# Minibinder recognition of an archaeal phosphopantetheine adenylyltransferase

The target is phosphopantetheine adenylyltransferase from Archaea.

Target sequence: MRICVGGTFSPLHRGHKALLDAAFSWGDEVFIGLTTDRFASESRAERVEPYTIRRQELERYLKGRYKKPYRIIPIDDPTGGGAVFSEELDGIVVSKETYETARWINKERLKRGVKPLEILVIDMVPSEIGEPIRGRLIRRGIMDVEGRVIKD

Starting binder sequence: QRPTSEELDRRVGERFARRFREETGVSEELAAAAARAFRVEPVPNEEDPDVRDRVVDVDLGALPPDIAVAIRLYLSGARELA

The two are predicted to dock like this:
Amino acid sequence: MRICVGGTFSPLHRGHKALLDAAFSWGDEVFIGLTTDRFASESRAERVEPYTIRRQELERYLKGRYKKPYRIIPIDDPTGGGAVFSEELDGIVVSKETYETARWINKERLKRGVKPLEILVIDMVPSEIGEPIRGRLIRRGIMDVEGRVIKD
Amino acid sequence: QRPTSEELDRRVGERFARRFREETGVSEELAAAAARAFRVEPVPNEEDPDVRDRVVDVDLGALPPDIAVAIRLYLSGARELA
């Protein structure tokens, strides 16, 4: 399976590591979209480290940790310049904050006659004991009571 | 080639346990128990039942209370994901 995951990955924190763990657990090959400085600065109020530094830190973390092949690709927009519409991709790993974007990507893939990506959402918020999964997703803000993806 | 939700649970849990142990220094036994907190669950979608979205869910209810407390404390730092 060919799995994609995207982000700024700086500073590399537990959330980024959880996304990468999931991508490398699920996929046989992983495509990592790393935001350009322009794209990262447009989506953030704070300054981020330069792309070359962020890529070096990410490569250092990945080396020897995962034994599966991967590629780091610069992305200048949420679609990676259309890279997310490749027929060869099978799935995408997202956070709860980016889940709506992945669903939108699948709508655009269907319009282009390309199969939808399987979506895996990473949410590291602990469950309450005995709570049904649907109720947990609603409480965490991933979906509404009608089963729709909740925007931010 | 395509993993089942159970196989994905196991793979994700194993990687979490390794990282949890590396970062906290807990015993291998505690880290292995912590791995069982991870579940891969379907995201319900009544509008389109062909949607196959899944979520990694952290379920502490299947764990002994002392292990659940340790994981909850560790995950408190993970709330910085957003």

All structures and outcomes here are computed predictions, and none has been measured in an experiment.

## 1. V58F/L60I

Binder Val58, on strand 2, rests against the target's Met124 and Pro126 and makes backbone hydrogen bonds with Ser127. Binder Leu60 also contacts Pro126. The pair of edits is predicted to be severely damaging. The binder shifts: Phe58 keeps only Pro126, and Ile60 merely grazes target Glu128 and Ile129. The new shapes may fit poorly around the proline.

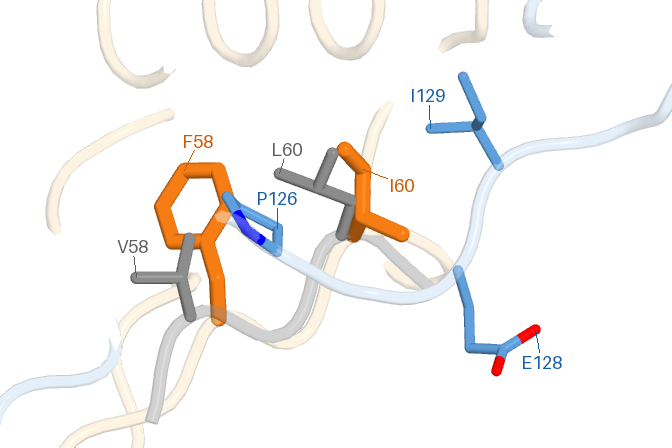
V58F/L60I near target Pro126, Glu128 and Ile129, with the old binder overlaid on the new pose; old side chains are gray, new ones orange and target residues blue. The close-ups each come from a single predicted structure, whose polar contacts are dashed; the text goes by what most predictions agree on, which may be fewer bonds.

## 2. E23R/A82K

Binder Glu23, in helix 1, forms salt bridges with the target's Arg14 and Lys17, while Ala82 has no stable contact. These edits are predicted to impair binding greatly. In a shifted pose, Arg23 only brushes target Ser25 and Lys82 stays free. A positive charge probably suits this basic patch poorly.

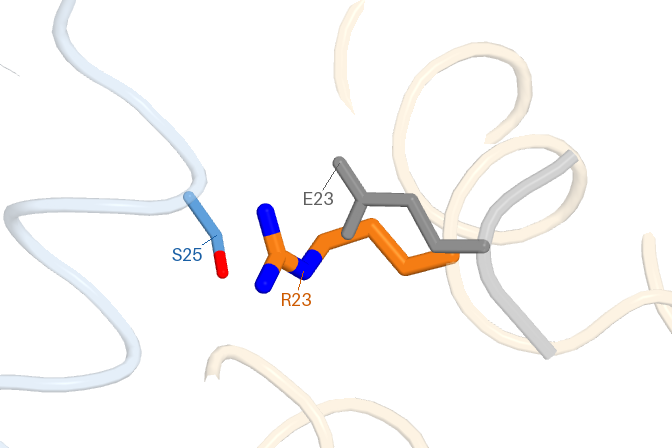
E23R beside target Ser25, with the old binder overlaid on the new pose.

## 3. R2E/A82R

Near the binder's N-terminus, Arg2 touches the target's Met1 and pairs with Glu118; binder Ala82 lies outside the interface. The design is predicted to bind less well. It docks differently, with neither new residue engaged, perhaps because glutamate would repel the former partner of Arg2.

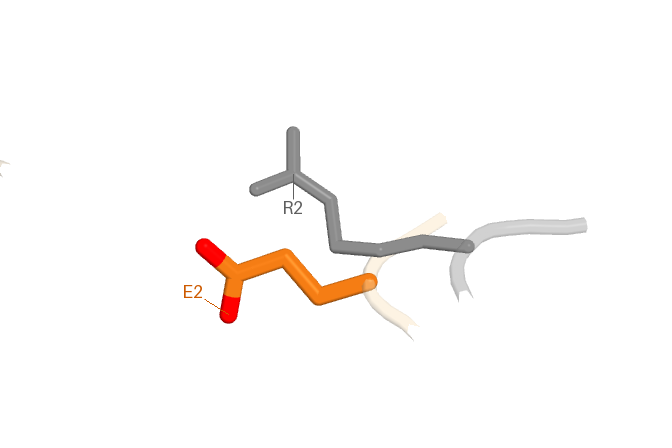
R2E, with the old binder overlaid on the new pose and no target residue close enough to draw.

## 4. L8K/G61R

Binder Leu8, in helix 1, lies against the target's Ser25 and Trp26, and loop residue Gly61 skims target Ile129. The changes are predicted to be damaging. The binder adopts another pose in which neither new side chain holds the target. Lysine is likely a poor substitute for leucine against an aromatic ring.

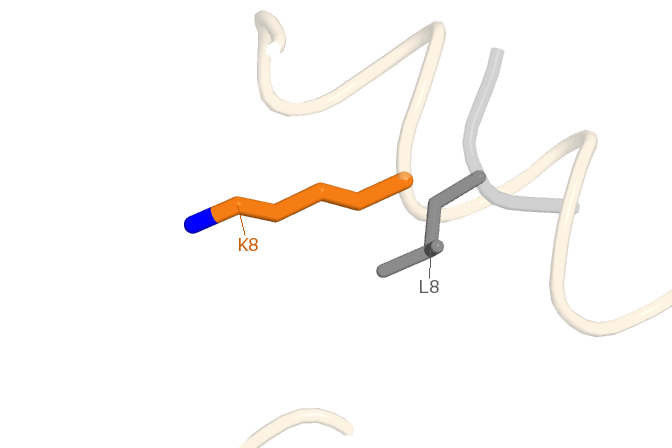
L8K, with the old binder overlaid on the new pose and no target residue within drawing range.

## 5. R2D/L75V

Binder Arg2 pairs with target Glu118, and Leu75, in helix 3, covers the target's Met124 and Pro126. Predicted binding is impaired. The pose shifts, Asp2 is disengaged, and Val75 makes only glancing contacts, including target Ala22 and Ile122. Binder Phe16 and Phe38 also leave Met124, suggesting that a hydrophobic cluster has loosened.

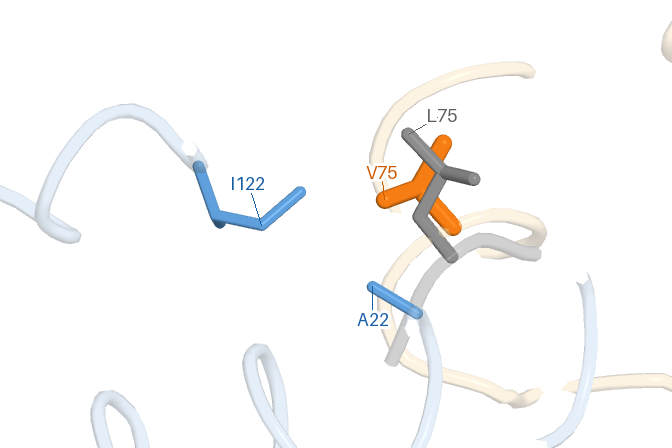
L75V near target Ala22 and Ile122, with the old binder overlaid on the new pose.

## 6. R19A/D57F

Binder Arg19, in helix 1, touches the target's Lys17 and pairs with Asp21. On strand 2, binder Asp57 hydrogen-bonds to target Ser127 and forms salt bridges with Arg136 and Arg140. The combination is predicted to be damaging. In a different pose, Ala19 contacts nothing and Phe57 meets target Val121. Either the missing arginine or the bulky ring could be responsible.

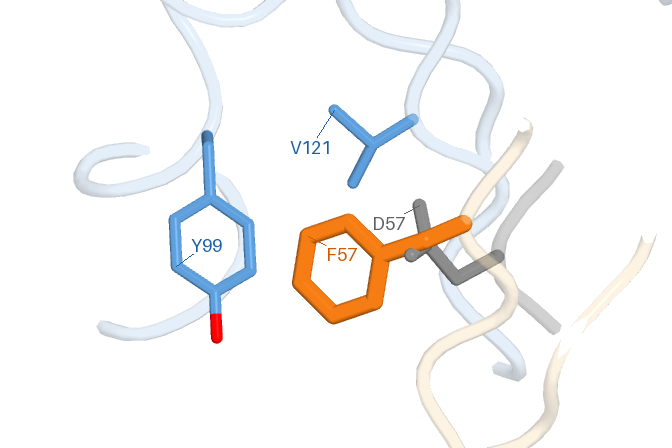
D57F near target Tyr99 and Val121, with the old binder overlaid on the new pose.

## 7. V12A/R54E

Binder Val12, in helix 1, lightly touches the target's Ala22 and Ser25. Binder Arg54, on strand 2, pairs with target Glu118 while its backbone bonds to Ile119 and Val121. The edits are predicted to be highly damaging. No reliable binding mode emerges, though repulsion between Glu54 and target Glu118 is a plausible cause.

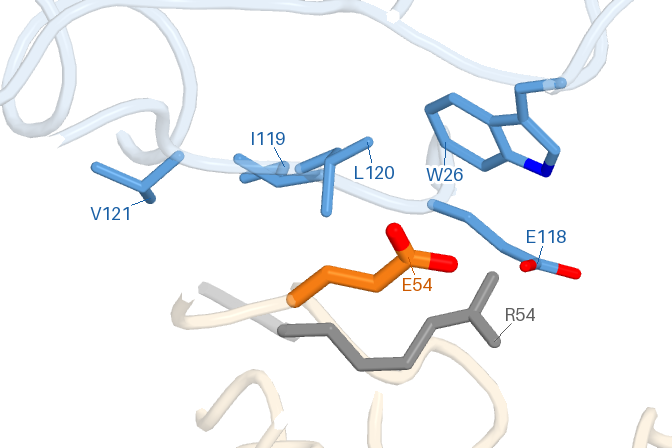
R54E, overlaid on the parent's pose, with target Trp26, Glu118, Ile119, Leu120 and Val121.

## 8. D57F/R72D

Binder Asp57 engages the target's Ser127, Arg136 and Arg140, and Arg72, in helix 3, just reaches Ser127. A steep loss of binding is predicted, and the binder cannot be placed with confidence. Both damaging designs that contain Phe57 hint that the ring is too large, but neither isolates it.

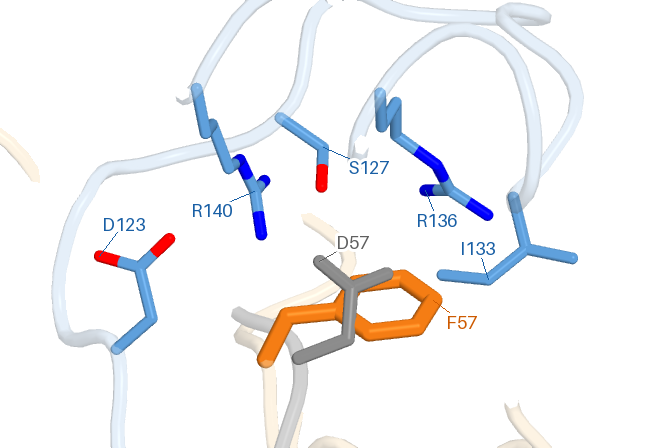
D57F, overlaid on the parent's pose, with target Asp123, Ser127, Ile133, Arg136 and Arg140.

## 9. E47F/R54Y

Binder Glu47, in a loop, forms a salt bridge with the target's Arg148, and Arg54 forms one with Glu118. This pair is predicted to improve binding and is carried forward as the parent sequence.

Phe47 settles against the target's Arg103, Asn106, Lys107 and Pro116. Tyr54 keeps its backbone bonds and adds contact with target Trp26 and Leu120, while binder Glu46 switches from target Arg134 to Arg103. Burying nonpolar surface probably repays the lost salt bridges, although the contributions of the two rings cannot be separated.

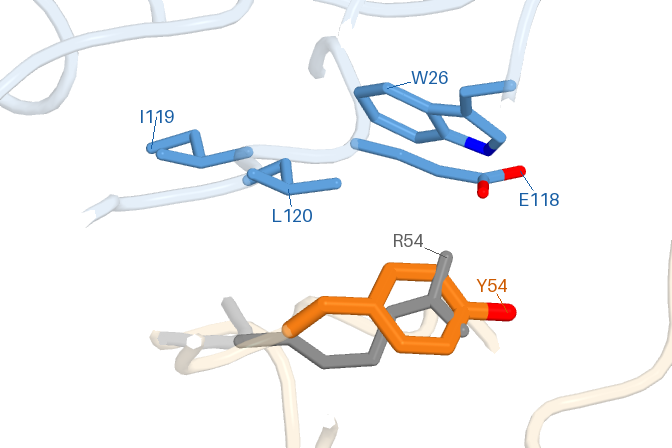
R54Y with target Trp26, Glu118, Ile119 and Leu120.

## 10. Q1N/R15Y

Binder Gln1 grazes the target's Met1 and Asp28. Binder Arg15, in helix 1, contacts target Asp21 and Tyr66 and hydrogen-bonds to Ser25, with the like-charged Lys68 nearby. The design is predicted to impair binding. Asn1 behaves like glutamine, whereas Tyr15 keeps its neighbors but loses the hydrogen bond. That bond and the positive charge near Asp21 may be what is missed.

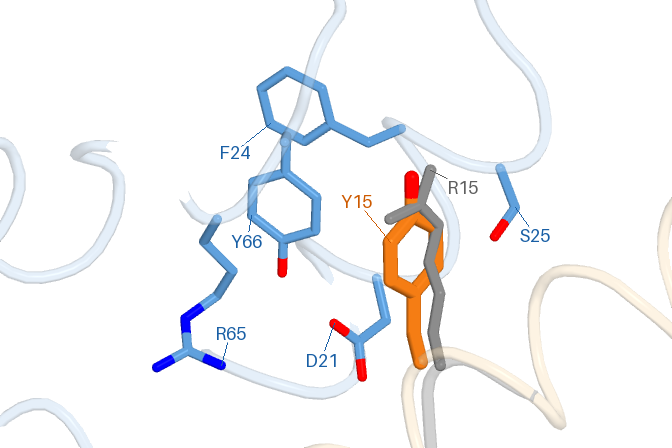
R15Y with target Asp21, Phe24, Ser25, Arg65 and Tyr66.

## 11. E41I/Y54W

Binder Glu41, on strand 1, has only slight contact with target Arg134, and Tyr54 sits against the target's Trp26 and Leu120. The edits are predicted to be tolerated, with no clear gain, so the parent sequence stays. Ile41 reaches target Ile133, and Trp54 preserves the tyrosine's contacts while adding a hydrogen bond to target Glu118. Either aromatic ring appears to fit.

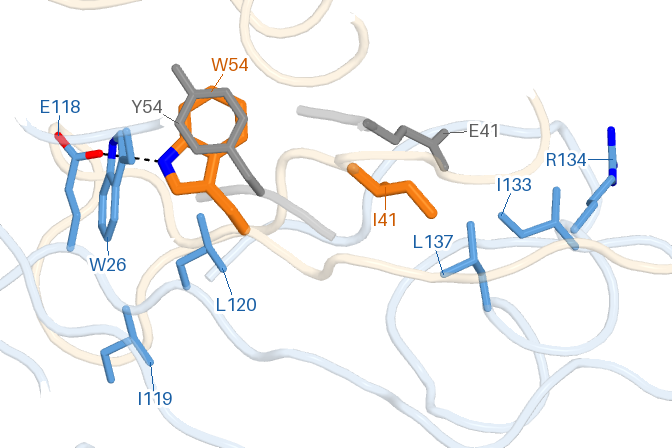
E41I/Y54W with target Trp26, Glu118, Leu120, Ile133 and Arg134.

## 12. F38M/D57A

Binder Phe38, on strand 1, contacts the target's Met124. In the current parent, Asp57 no longer makes its original salt bridges and only brushes target Asp123. The pair is predicted to be advantageous and joins the parent sequence.

Met38 retains Met124, and Ala57 fits against target Ile133. Binder Val58 and Asp59 gain contacts with target Met124 and Ile133, respectively. Removing an unpaired acid without adding bulk may let the strand sit closer, though Met38 could share the credit.

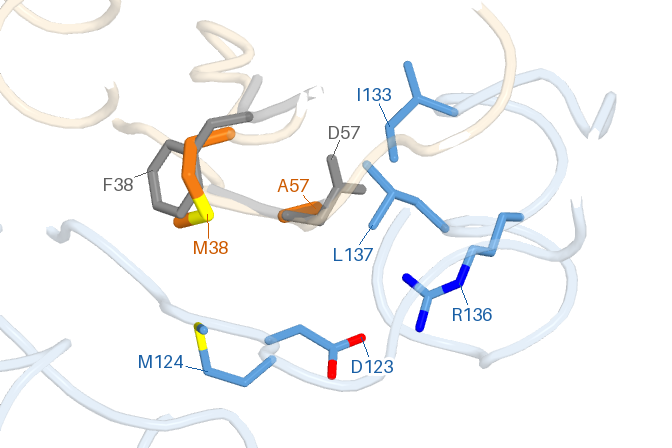
F38M/D57A with target Asp123, Met124, Ile133, Arg136 and Leu137.

## 13. V55L/V56G

In the middle of strand 2, binder Val55 touches the target's Leu137 and Ile142. Binder Val56 touches target Leu120 and Ile122 and makes backbone bonds to Val121 and Asp123. Predicted binding falls sharply, leaving no dependable pose. Valine favors extended strands, so these replacements, especially flexible glycine, probably undermine both strand pairing and hydrophobic contact.

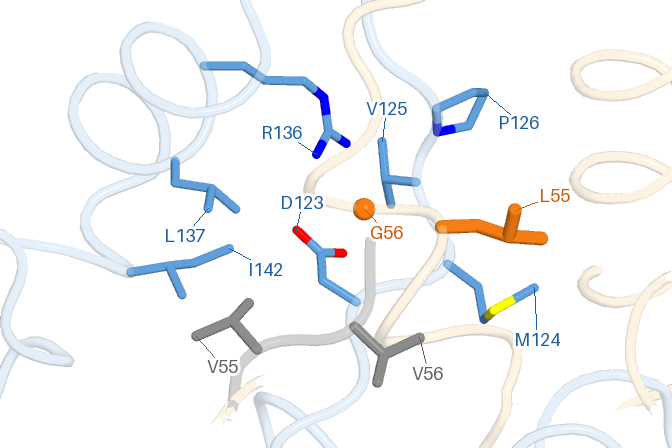
V55L/V56G, overlaid on the parent's pose, with target Asp123, Met124, Leu137 and Ile142.

## 14. R11L/R72E

Binder Arg11, in helix 1, hydrogen-bonds to the backbone of target Ser25, and Arg72 now does the same with Ser127. The edits are predicted to be strongly damaging. Leu11 still touches Ser25, but Glu72 disengages and Ala57 loses target Ile133. Neither new side chain can donate a hydrogen bond to a backbone carbonyl, which may explain the loss.

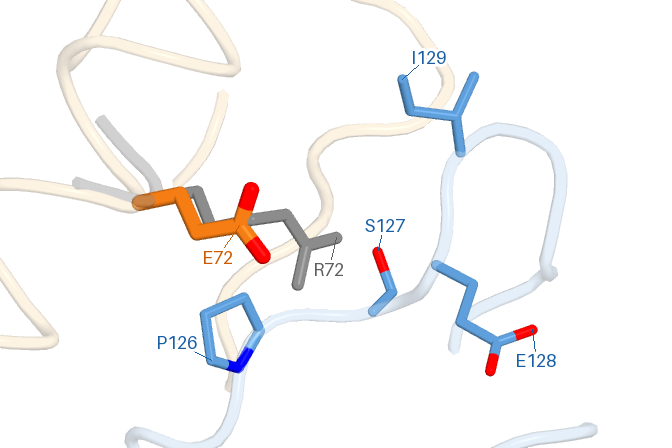
R72E with target Pro126, Ser127, Glu128 and Ile129.

## 15. L8F/E22L

Both positions lie in binder helix 1, where Leu8 meets the target's Ser25 and Trp26, and Glu22 pairs with Arg65. This design is predicted to impair binding severely. With no trustworthy pose, the cause is uncertain: phenylalanine may crowd Trp26, and leucine cannot keep the salt bridge.

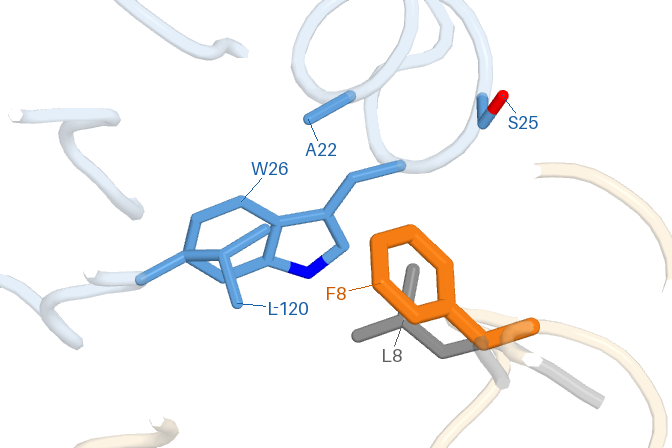
L8F with target Ala22, Ser25, Trp26 and Leu120.

## 16. E23R/V69F

Binder Glu23 pairs with the target's Arg14 and Lys17, while Val69, in helix 3, skims target Ile129. The changes are predicted to be very damaging, and the docking becomes uncertain. A second large loss with Arg23 points to charge repulsion, though Phe69 may contribute.

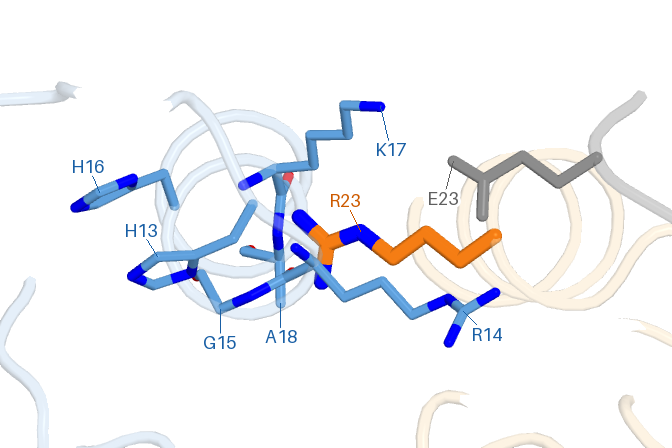
E23R, overlaid on the parent's pose, with target His13, Arg14, His16 and Lys17.

## 17. D59L/R72M

Binder Asp59, on strand 2, rests against target Ile133, and Arg72 bonds to the backbone of target Ser127. Binding is predicted to suffer greatly. No convincing pose remains to explain why, but methionine, like the acids tried at position 72, cannot replace arginine as a hydrogen-bond donor.

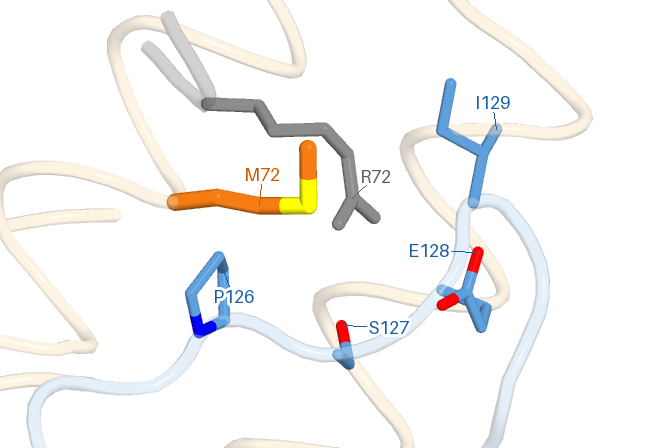
R72M, overlaid on the parent's pose, with target Pro126, Ser127, Glu128 and Ile129.

## 18. R2N/R19K

Binder Arg2 pairs with the target's Glu118, and Arg19 with Asp21. The edits are predicted to be damaging. As the pose shifts, Asn2 loses contact, and Lys19 pairs with target Asp123 close to the like-charged Lys96. Binder Leu8 also leaves target Ser25 and Trp26. Keeping the charge at position 19 seems insufficient to hold helix 1, at least without Arg2.

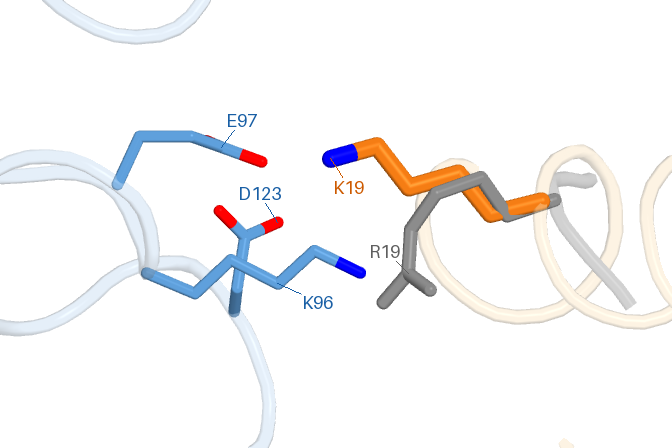
R19K near target Lys96, Glu97 and Asp123, with the old binder overlaid on the new pose.

## What the target wants from a binder

The best design, from design 12, carries F38M/E47F/R54Y/D57A. It has a confidently modeled interface and is predicted to bind far better than the starting sequence.

Final binder sequence: QRPTSEELDRRVGERFARRFREETGVSEELAAAAARAMRVEPVPNEFDPDVRDYVVAVDLGALPPDIAVAIRLYLSGARELA

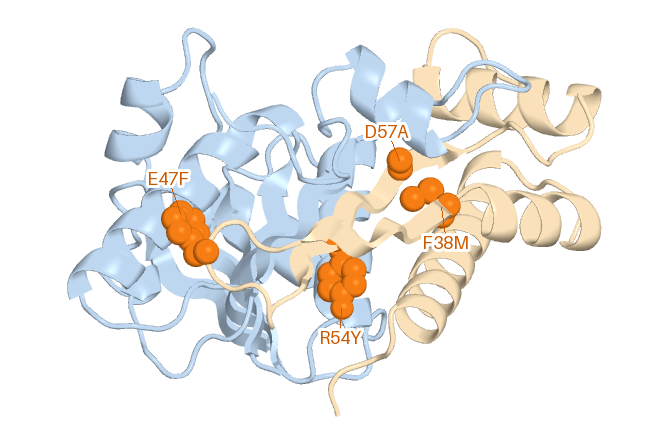
The final complex, with the target pale blue, the binder pale orange and side chains that differ from the start as orange spheres.

The predictions favor a binder strand that pairs with the target's backbone from Ile119 to Ser127. Along it, they favor an aromatic residue at binder position 54 against target Trp26 and Leu120, valines at 55, 56 and 58, and a small residue at 57 beside target Ile133. Binder Phe47 covers the patch around target Pro116, Met38 meets Met124, and leucines at 8, 60 and 75 contact Trp26 or Pro126.

Around this core, the favored polar residues are binder Arg2 and Arg19 opposite target Glu118 and Asp21, and binder Glu22 and Glu23 opposite target Arg65, Arg14 and Lys17. Binder arginines at 11, 15 and 72 supply hydrogen bonds to the target's Ser25 and Ser127.

The predictions argue against reversing these charges, removing those donors, placing glycine in the strand, or putting phenylalanine at binder positions 8, 57 or 58. Because the edits came in pairs, each single-position preference remains an inference.